The target was a periplasmic heavy metal sensor from Prevotella, possibly a single domain of it.

Target sequence: MGLLISLQVWAEDPKGAKPKFDPLKFQAALERFITLEAELTTDEAARFFPVYREMMKRQRAYFEQVRRYRHTDTSDDKACREAIIKSDLIDIQLKKIQQSYHQKFLKILPAGKVLRILKAEERFHRRAFRRAFDKK

Starting minibinder sequence: SDEEVAWLEVVTPLLLRVLLAITDAEDARHYLRKAEALIRAAEKAYAEGNPAQRRIVDEALGNLEYARRKLERIIRENE

Folding the sequences together gives this model.
């Protein structure tokens, strides 16, 4: 599933269609991969994934803020100071969100299952990135 | 091209997700090289793009520059 979604985003349909990244299909592939790799039961998946999606949504909001400072004029000292401080806060908030939700996962599932989920998530994103990068 | 812009839109969020898991300098150096290659590709796409493409590529560049800075920090802190 994850491979097919990565290929759809990468591969242009020879018949001229221009496939766009589909966030819903990507999310479905991620969740299916985690379920299979961490061997989640239906009940475990039903309890886990709503909380997991919430974490991803909150992290995405902070990732969206990082581009605000791309065009900072380095000759403008006040703007540079703000960009440095705000960028550091974004980094801190991303880690705080991760920590908070890892604690929530531990309240839902045994720690061994949670650790397997985190390893599967990491493996999925690394594979998806490698495949996307190597297609160019 | 539209193909290159679409590629940048896909690969950049993936890099940001991978970045959350990187803690060691060797791993960070590997992905820093990828981020630098993506930045070069994005700068070219920006220079060659129409206004709509440039807006999309500009968002990707912002995320890629953040990734580069974060990876450089991981290297410094763990070398």

All structures and outcomes here were computed, and no experiment backs them.

In round 1, p.Ala21Phe in the binder's first helix improved predicted binding. Alanine had touched only the target's Glu122, whereas phenylalanine also reached Glu121 and His125. An aromatic ring can lie against histidine and the hydrocarbon stems of glutamates, so the gain probably came from covering surface that a methyl group left bare. This variant became the working design.

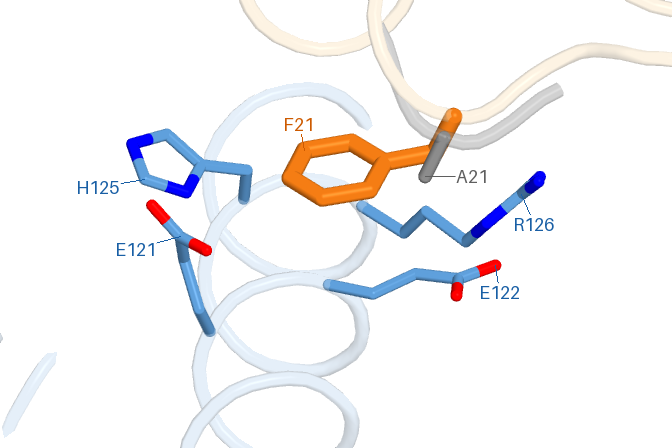
The p.Ala21Phe replacement beside target Glu121, Glu122, His125 and Arg126, with the old side chain gray, the new one orange and target residues blue. The close-ups each come from a single predicted structure, whose polar contacts are dashed; the discussion ignores those that don't recur across predictions.

Round 2 combined p.Val18Trp in the first helix with p.Gly62Ala in the third, and the variant was predicted to bind worse. Tryptophan kept valine's contacts with target His125, Arg126 and Phe129 and added Glu122, while alanine rested against target Arg70 and His71, in an area glycine had only grazed. However, the binder shifted, and its Asp27 lost a salt bridge to target Arg126. Extra bulk at either site may have displaced it. Both replacements were dropped.

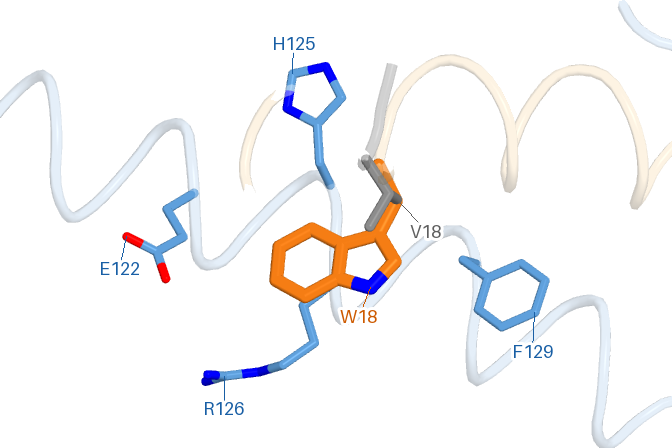
The p.Val18Trp replacement with target Glu122, His125, Arg126 and Phe129.

Round 3 paired p.Glu3Tyr, near the binder's N-terminus, with p.Asp27Pro in the second helix, and predicted binding was essentially unchanged. Glutamate had made no lasting contact, but tyrosine lay against target Lys18 and Pro19 and hydrogen-bonded to the backbone of Lys135. Proline gave up the salt bridge to target Arg126. The gain and loss may have cancelled, or neither may have mattered much. The pair was not kept.

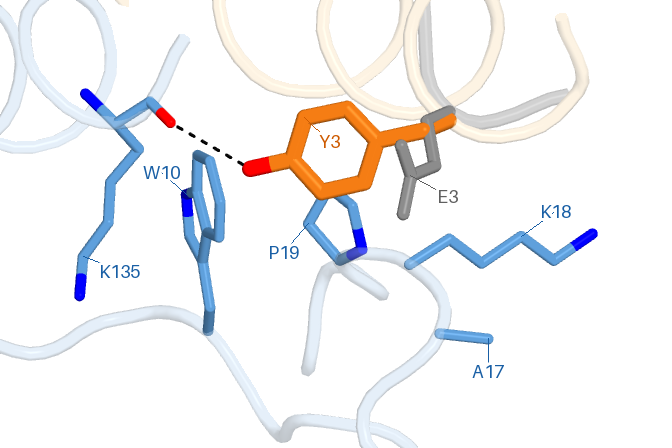
The p.Glu3Tyr replacement with target Trp10, Ala17, Lys18, Pro19 and Lys135.

In round 4, p.Glu3Ala with p.Asp27Tyr was predicted to be strongly deleterious. The binder could not be placed on the target with confidence, so there were no reliable new contacts to explain the result. Losing the bridge to target Arg126 seemed an insufficient reason, since the proline variant had lost it too. A bulky ring at position 27 may have fitted poorly, but the replacements were not tested apart, and both were discarded.

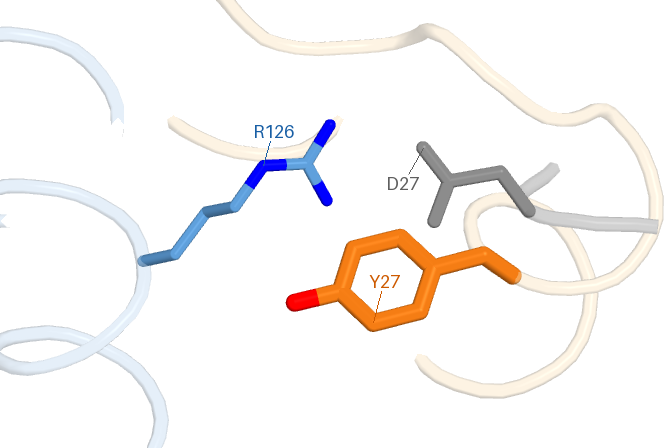
The p.Asp27Tyr replacement near target Arg126, with the variant laid onto the earlier design's pose.

Round 5 tested p.Lys34Phe in the second helix, which was predicted to be neutral. Lysine had already lain against target Phe129 and Phe133, and phenylalanine kept both while adding Arg130. The long hydrocarbon stem of lysine apparently served these rings about as well as another ring did, so Lys34 stayed.

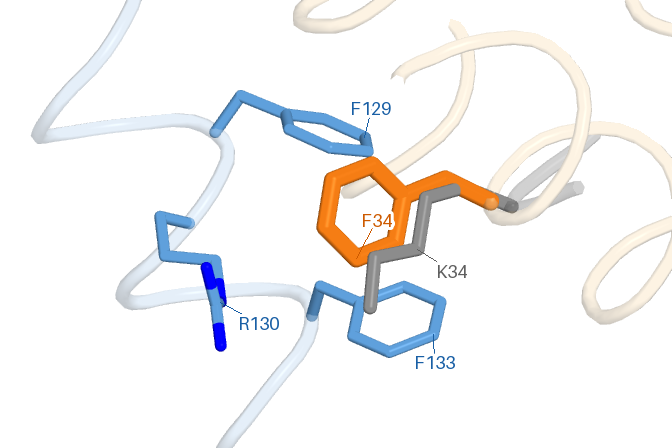
The p.Lys34Phe replacement with target Phe129, Arg130 and Phe133.

With p.Leu16Ile in round 6, predicted binding again stayed about level. From the first helix, both isomers touched target Phe63 and Val66. Small contacts came and went elsewhere, but this hydrophobic patch seemed indifferent to where the side chain branched. Leucine was retained.

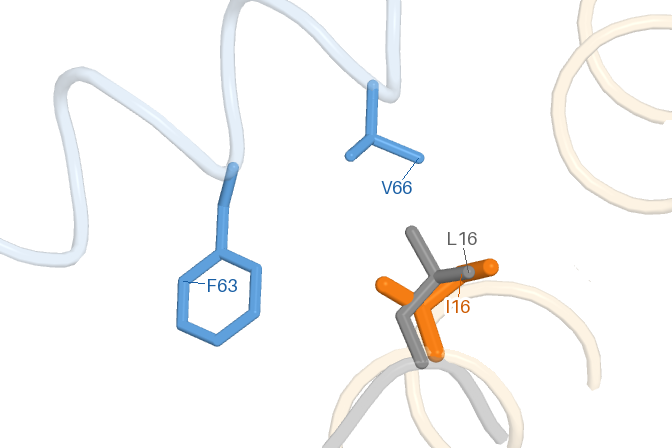
The p.Leu16Ile replacement with target Phe63 and Val66.

Round 7 brought together p.Pro13Tyr in the first helix and p.Glu59Lys in the third, and the variant was predicted to bind better. Proline had had no stable partner, whereas tyrosine settled against target Arg60 and Phe63, both good neighbors for an aromatic ring. Removing a proline may also have steadied the helix. Lysine touched target Arg67 just as glutamate had, despite the reversed charge. The tyrosine offered the more visible explanation, but its share could not be isolated. Both replacements joined Phe21 in the working design.

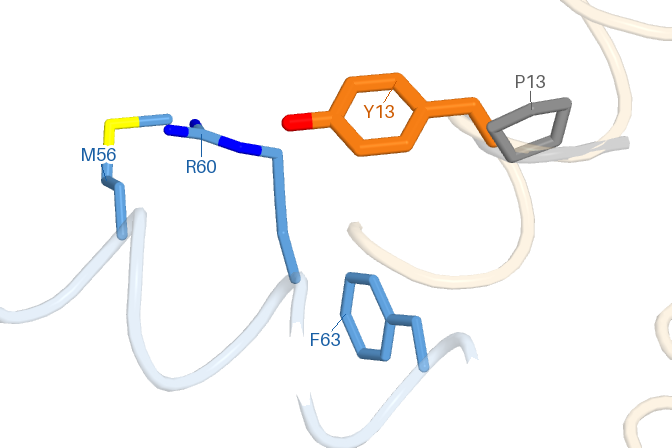
The p.Pro13Tyr replacement with target Met56, Arg60 and Phe63.

In round 8, p.Phe21Tyr left predicted binding much as it was. The ring still covered target Glu121, Glu122 and His125, and its new hydroxyl formed a hydrogen bond to Glu121. Such a bond replaces ones that both groups could make with water, which may be why it brought no clear gain. The binder kept Phe21.

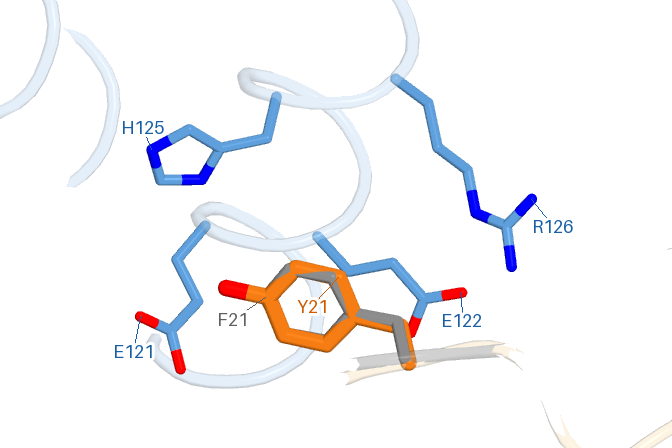
The p.Phe21Tyr replacement with target Glu121, Glu122, His125 and Arg126.

Round 9 introduced p.Leu14Ser and p.Lys34Arg, which together reduced predicted binding. Leu14, in the first helix, had nestled among target Phe26, Ala128 and Phe129, but the small, polar serine reached only Phe129. Arginine preserved lysine's contacts with target Phe129 and Phe133. The binder's Tyr13 also lost touch with target Phe63. An underfilled hydrophobic site at position 14 was the likelier cause, though the pairing left this unproven. Neither replacement was kept.

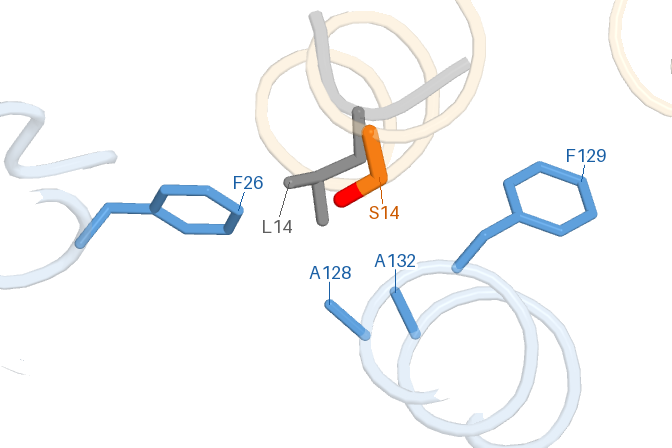
The p.Leu14Ser replacement with target Phe26, Ala128, Phe129 and Ala132.

In round 10, p.Leu20Lys with p.Asp58Glu sharply reduced predicted binding. In the first helix, lysine abandoned leucine's contact with target Phe63 and formed a salt bridge to Glu121. In the third, Asp58 had made a salt bridge to target Arg70 and a hydrogen bond to His71, yet the longer glutamate scarcely reached either. The binder's Tyr13 and Arg17 also lost their contacts with target Phe63 and Met56, respectively. Either replacement could have been responsible, and the new salt bridge did not make up for the losses. Both were rejected.

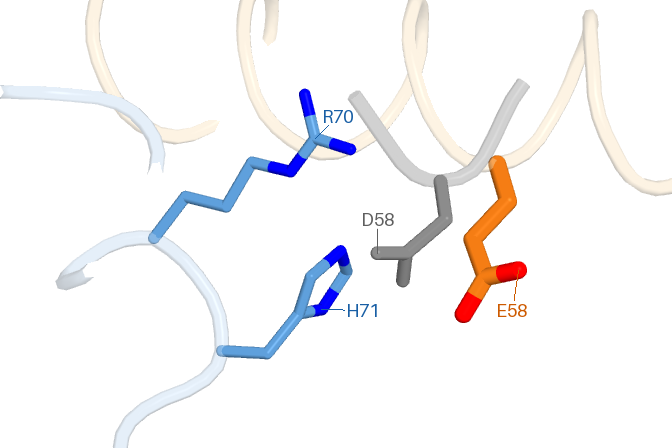
The p.Asp58Glu replacement with target Arg70 and His71.

Round 11 combined p.Leu38Tyr in the second helix with p.Tyr66Leu in the third, and the variant was predicted to bind far worse. The new Tyr38 kept leucine's contacts with target Phe129 and Phe133, added Lys136 and hydrogen-bonded to the backbone of Ala132. Leu66 still touched the target's Val66 but lost tyrosine's contact and hydrogen bond with target Asp91. That loss, crowding around position 38, or both could have accounted for the decline. The working design stayed as it was.

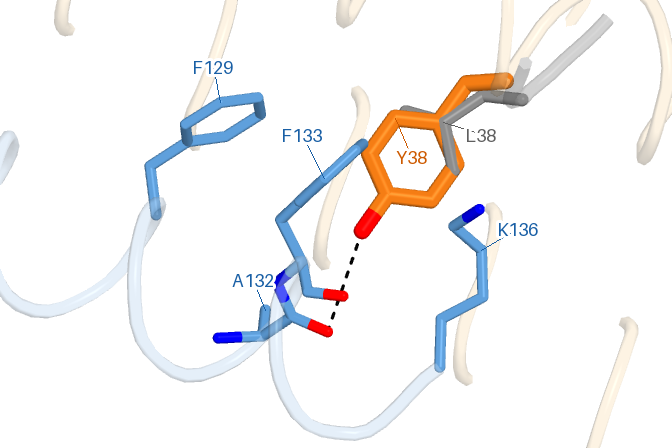
The p.Leu38Tyr replacement with target Phe129, Ala132, Phe133 and Lys136.

The p.Val10Ile replacement of round 12 was predicted to be neutral. Like valine, isoleucine reached from the first helix to the target's loop residues Trp10 and Phe21. The extra carbon found no new partner, and valine remained.

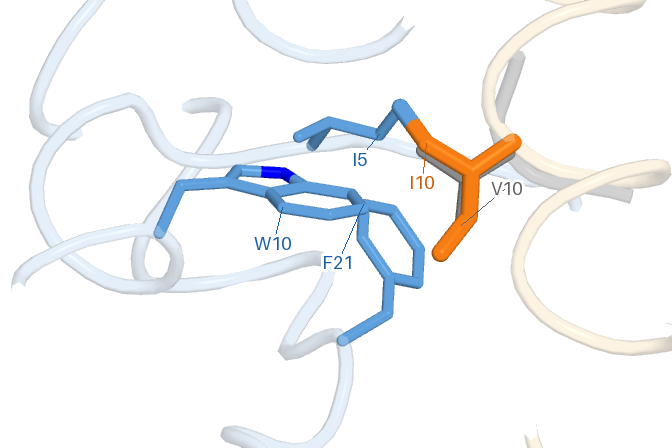
The p.Val10Ile replacement with target Ile5, Trp10 and Phe21.

Round 13 paired p.Trp7Tyr in the first helix with p.Arg73Tyr in the third, and predicted binding hardly moved. Tyr7 preserved tryptophan's contact with target Lys136 and its hydrogen bond to the backbone of Ala132, adding another to the backbone of Phe133. Arg73 had formed salt bridges to target Asp88 and Asp91 in the starting design, but by now it made no consistent contact, and neither did its replacement. The pair was set aside.

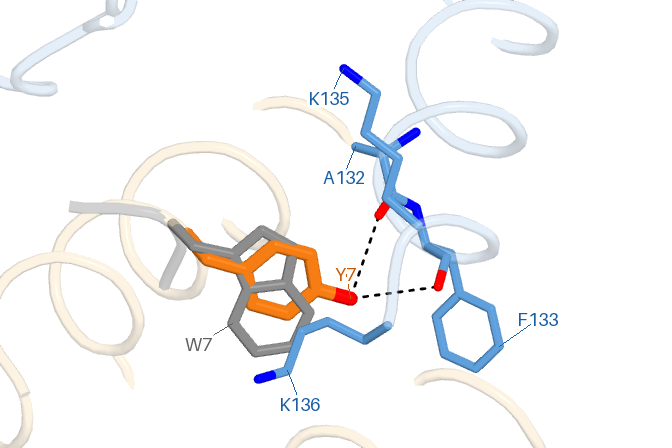
The p.Trp7Tyr replacement with target Ala132, Phe133, Lys135 and Lys136.

In round 14, p.Trp7Ile together with p.Phe21Tyr was also predicted to be neutral. Isoleucine could not make the side-chain hydrogen bond to target Ala132 and instead rested against Trp10, Lys135 and Lys136. Tyr21 again bonded to target Glu121, though it lost His125. Since p.Phe21Tyr had been neutral alone, position 7 appeared to need neither a ring nor that hydrogen bond. Neither replacement was adopted.

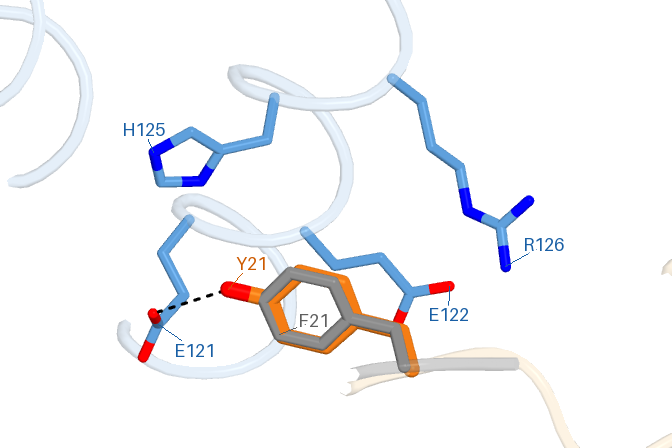
The p.Phe21Tyr replacement with target Glu121, Glu122, His125 and Arg126.

Round 15 tried p.Leu38Val, and predicted binding was about the same. The shorter valine held on to target Phe133 but no longer reached Phe129. The binder's Val11, Leu14, Leu15 and Tyr31 also touched that ring, which may have made the contact dispensable. Leu38 was retained.

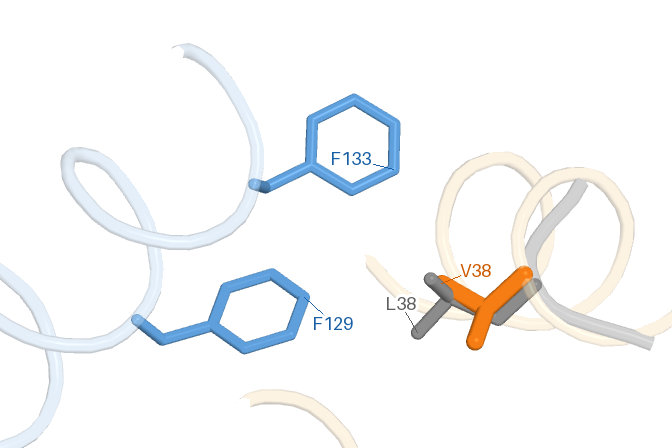
The p.Leu38Val replacement with target Phe129 and Phe133.

In round 16, p.Tyr13Phe with p.Lys59Trp was predicted to be deleterious. Phenylalanine left tyrosine's place against target Arg60 and Phe63 and contacted Phe26 instead. Tryptophan only skimmed the target's Phe63, Glu64, Val66 and Arg67, losing lysine's firmer contact with Arg67. The binder's Arg17 also exchanged its hydrogen bond to the backbone of target Met56 for bonds to Glu121 and His125. The tyrosine hydroxyl may have helped position the ring, or the bulky tryptophan may have disturbed the fit. Both replacements were dropped.

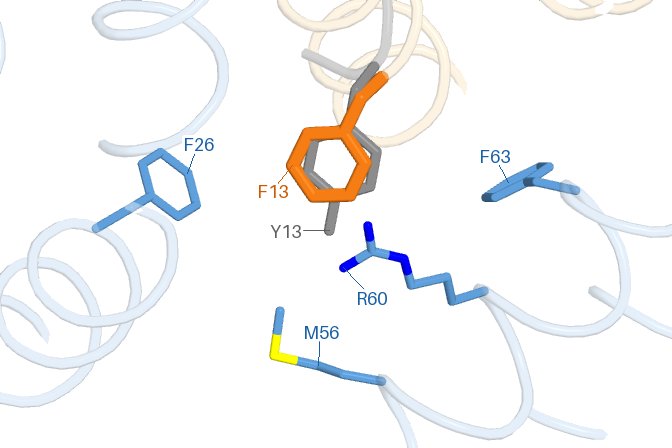
The p.Tyr13Phe replacement with target Phe26, Met56, Arg60 and Phe63.

The best design overall was therefore the one from round 7, carrying p.Pro13Tyr, p.Ala21Phe and p.Glu59Lys. It was predicted to bind far better than the starting design, and its interface was modelled with confidence.

Final sequence: SDEEVAWLEVVTYLLLRVLLFITDAEDARHYLRKAEALIRAAEKAYAEGNPAQRRIVDKALGNLEYARRKLERIIRENE

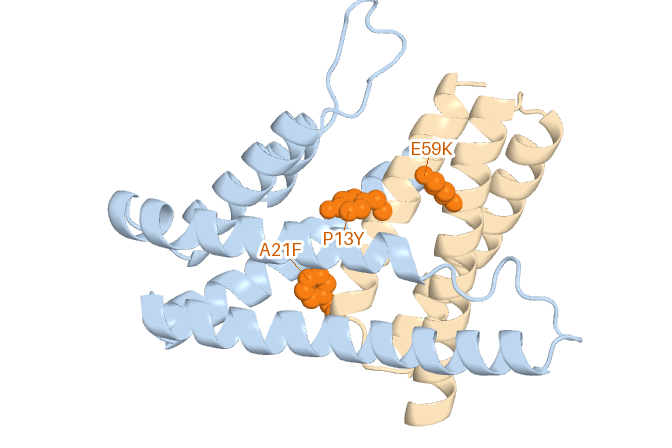
The whole final complex, with the target pale blue, the binder pale orange and the side chains that differ from the start shown as orange spheres.

For this target, the predictions favored a hydrophobic first helix, with Val11, Leu14 and Leu15 against the target's Phe26, Phe129 and Phe133 patch, and Leu16 and Leu20 against its Phe63. They favored a ring at binder position 21, either phenylalanine or tyrosine, over target Glu121, Glu122 and His125. Tyr13 against target Arg60 and Phe63 was also favored, though it was only tested alongside Lys59. Polar contacts completed the modelled interface: binder Arg17 with target Met56 and Gln59, Asp27 and Tyr31 with Arg126, the short acid Asp58 with Arg70 and His71, and Tyr66 with Asp91. Binder positions 7, 10, 16, 34 and 38 accepted other hydrophobic or aromatic side chains without gain.

The predictions argued against small polar or charged residues at binder positions 14 and 20, lengthening Asp58, removing the hydroxyl of Tyr13 or the ring of Tyr66, and adding bulky rings at 18, 27, 38 or 59. Each of these cautions came from a paired replacement, so none was established alone. Overall, the predictions favored covering bare target surface while preserving existing contacts, and an extra hydrogen bond or salt bridge did not by itself signal a better design.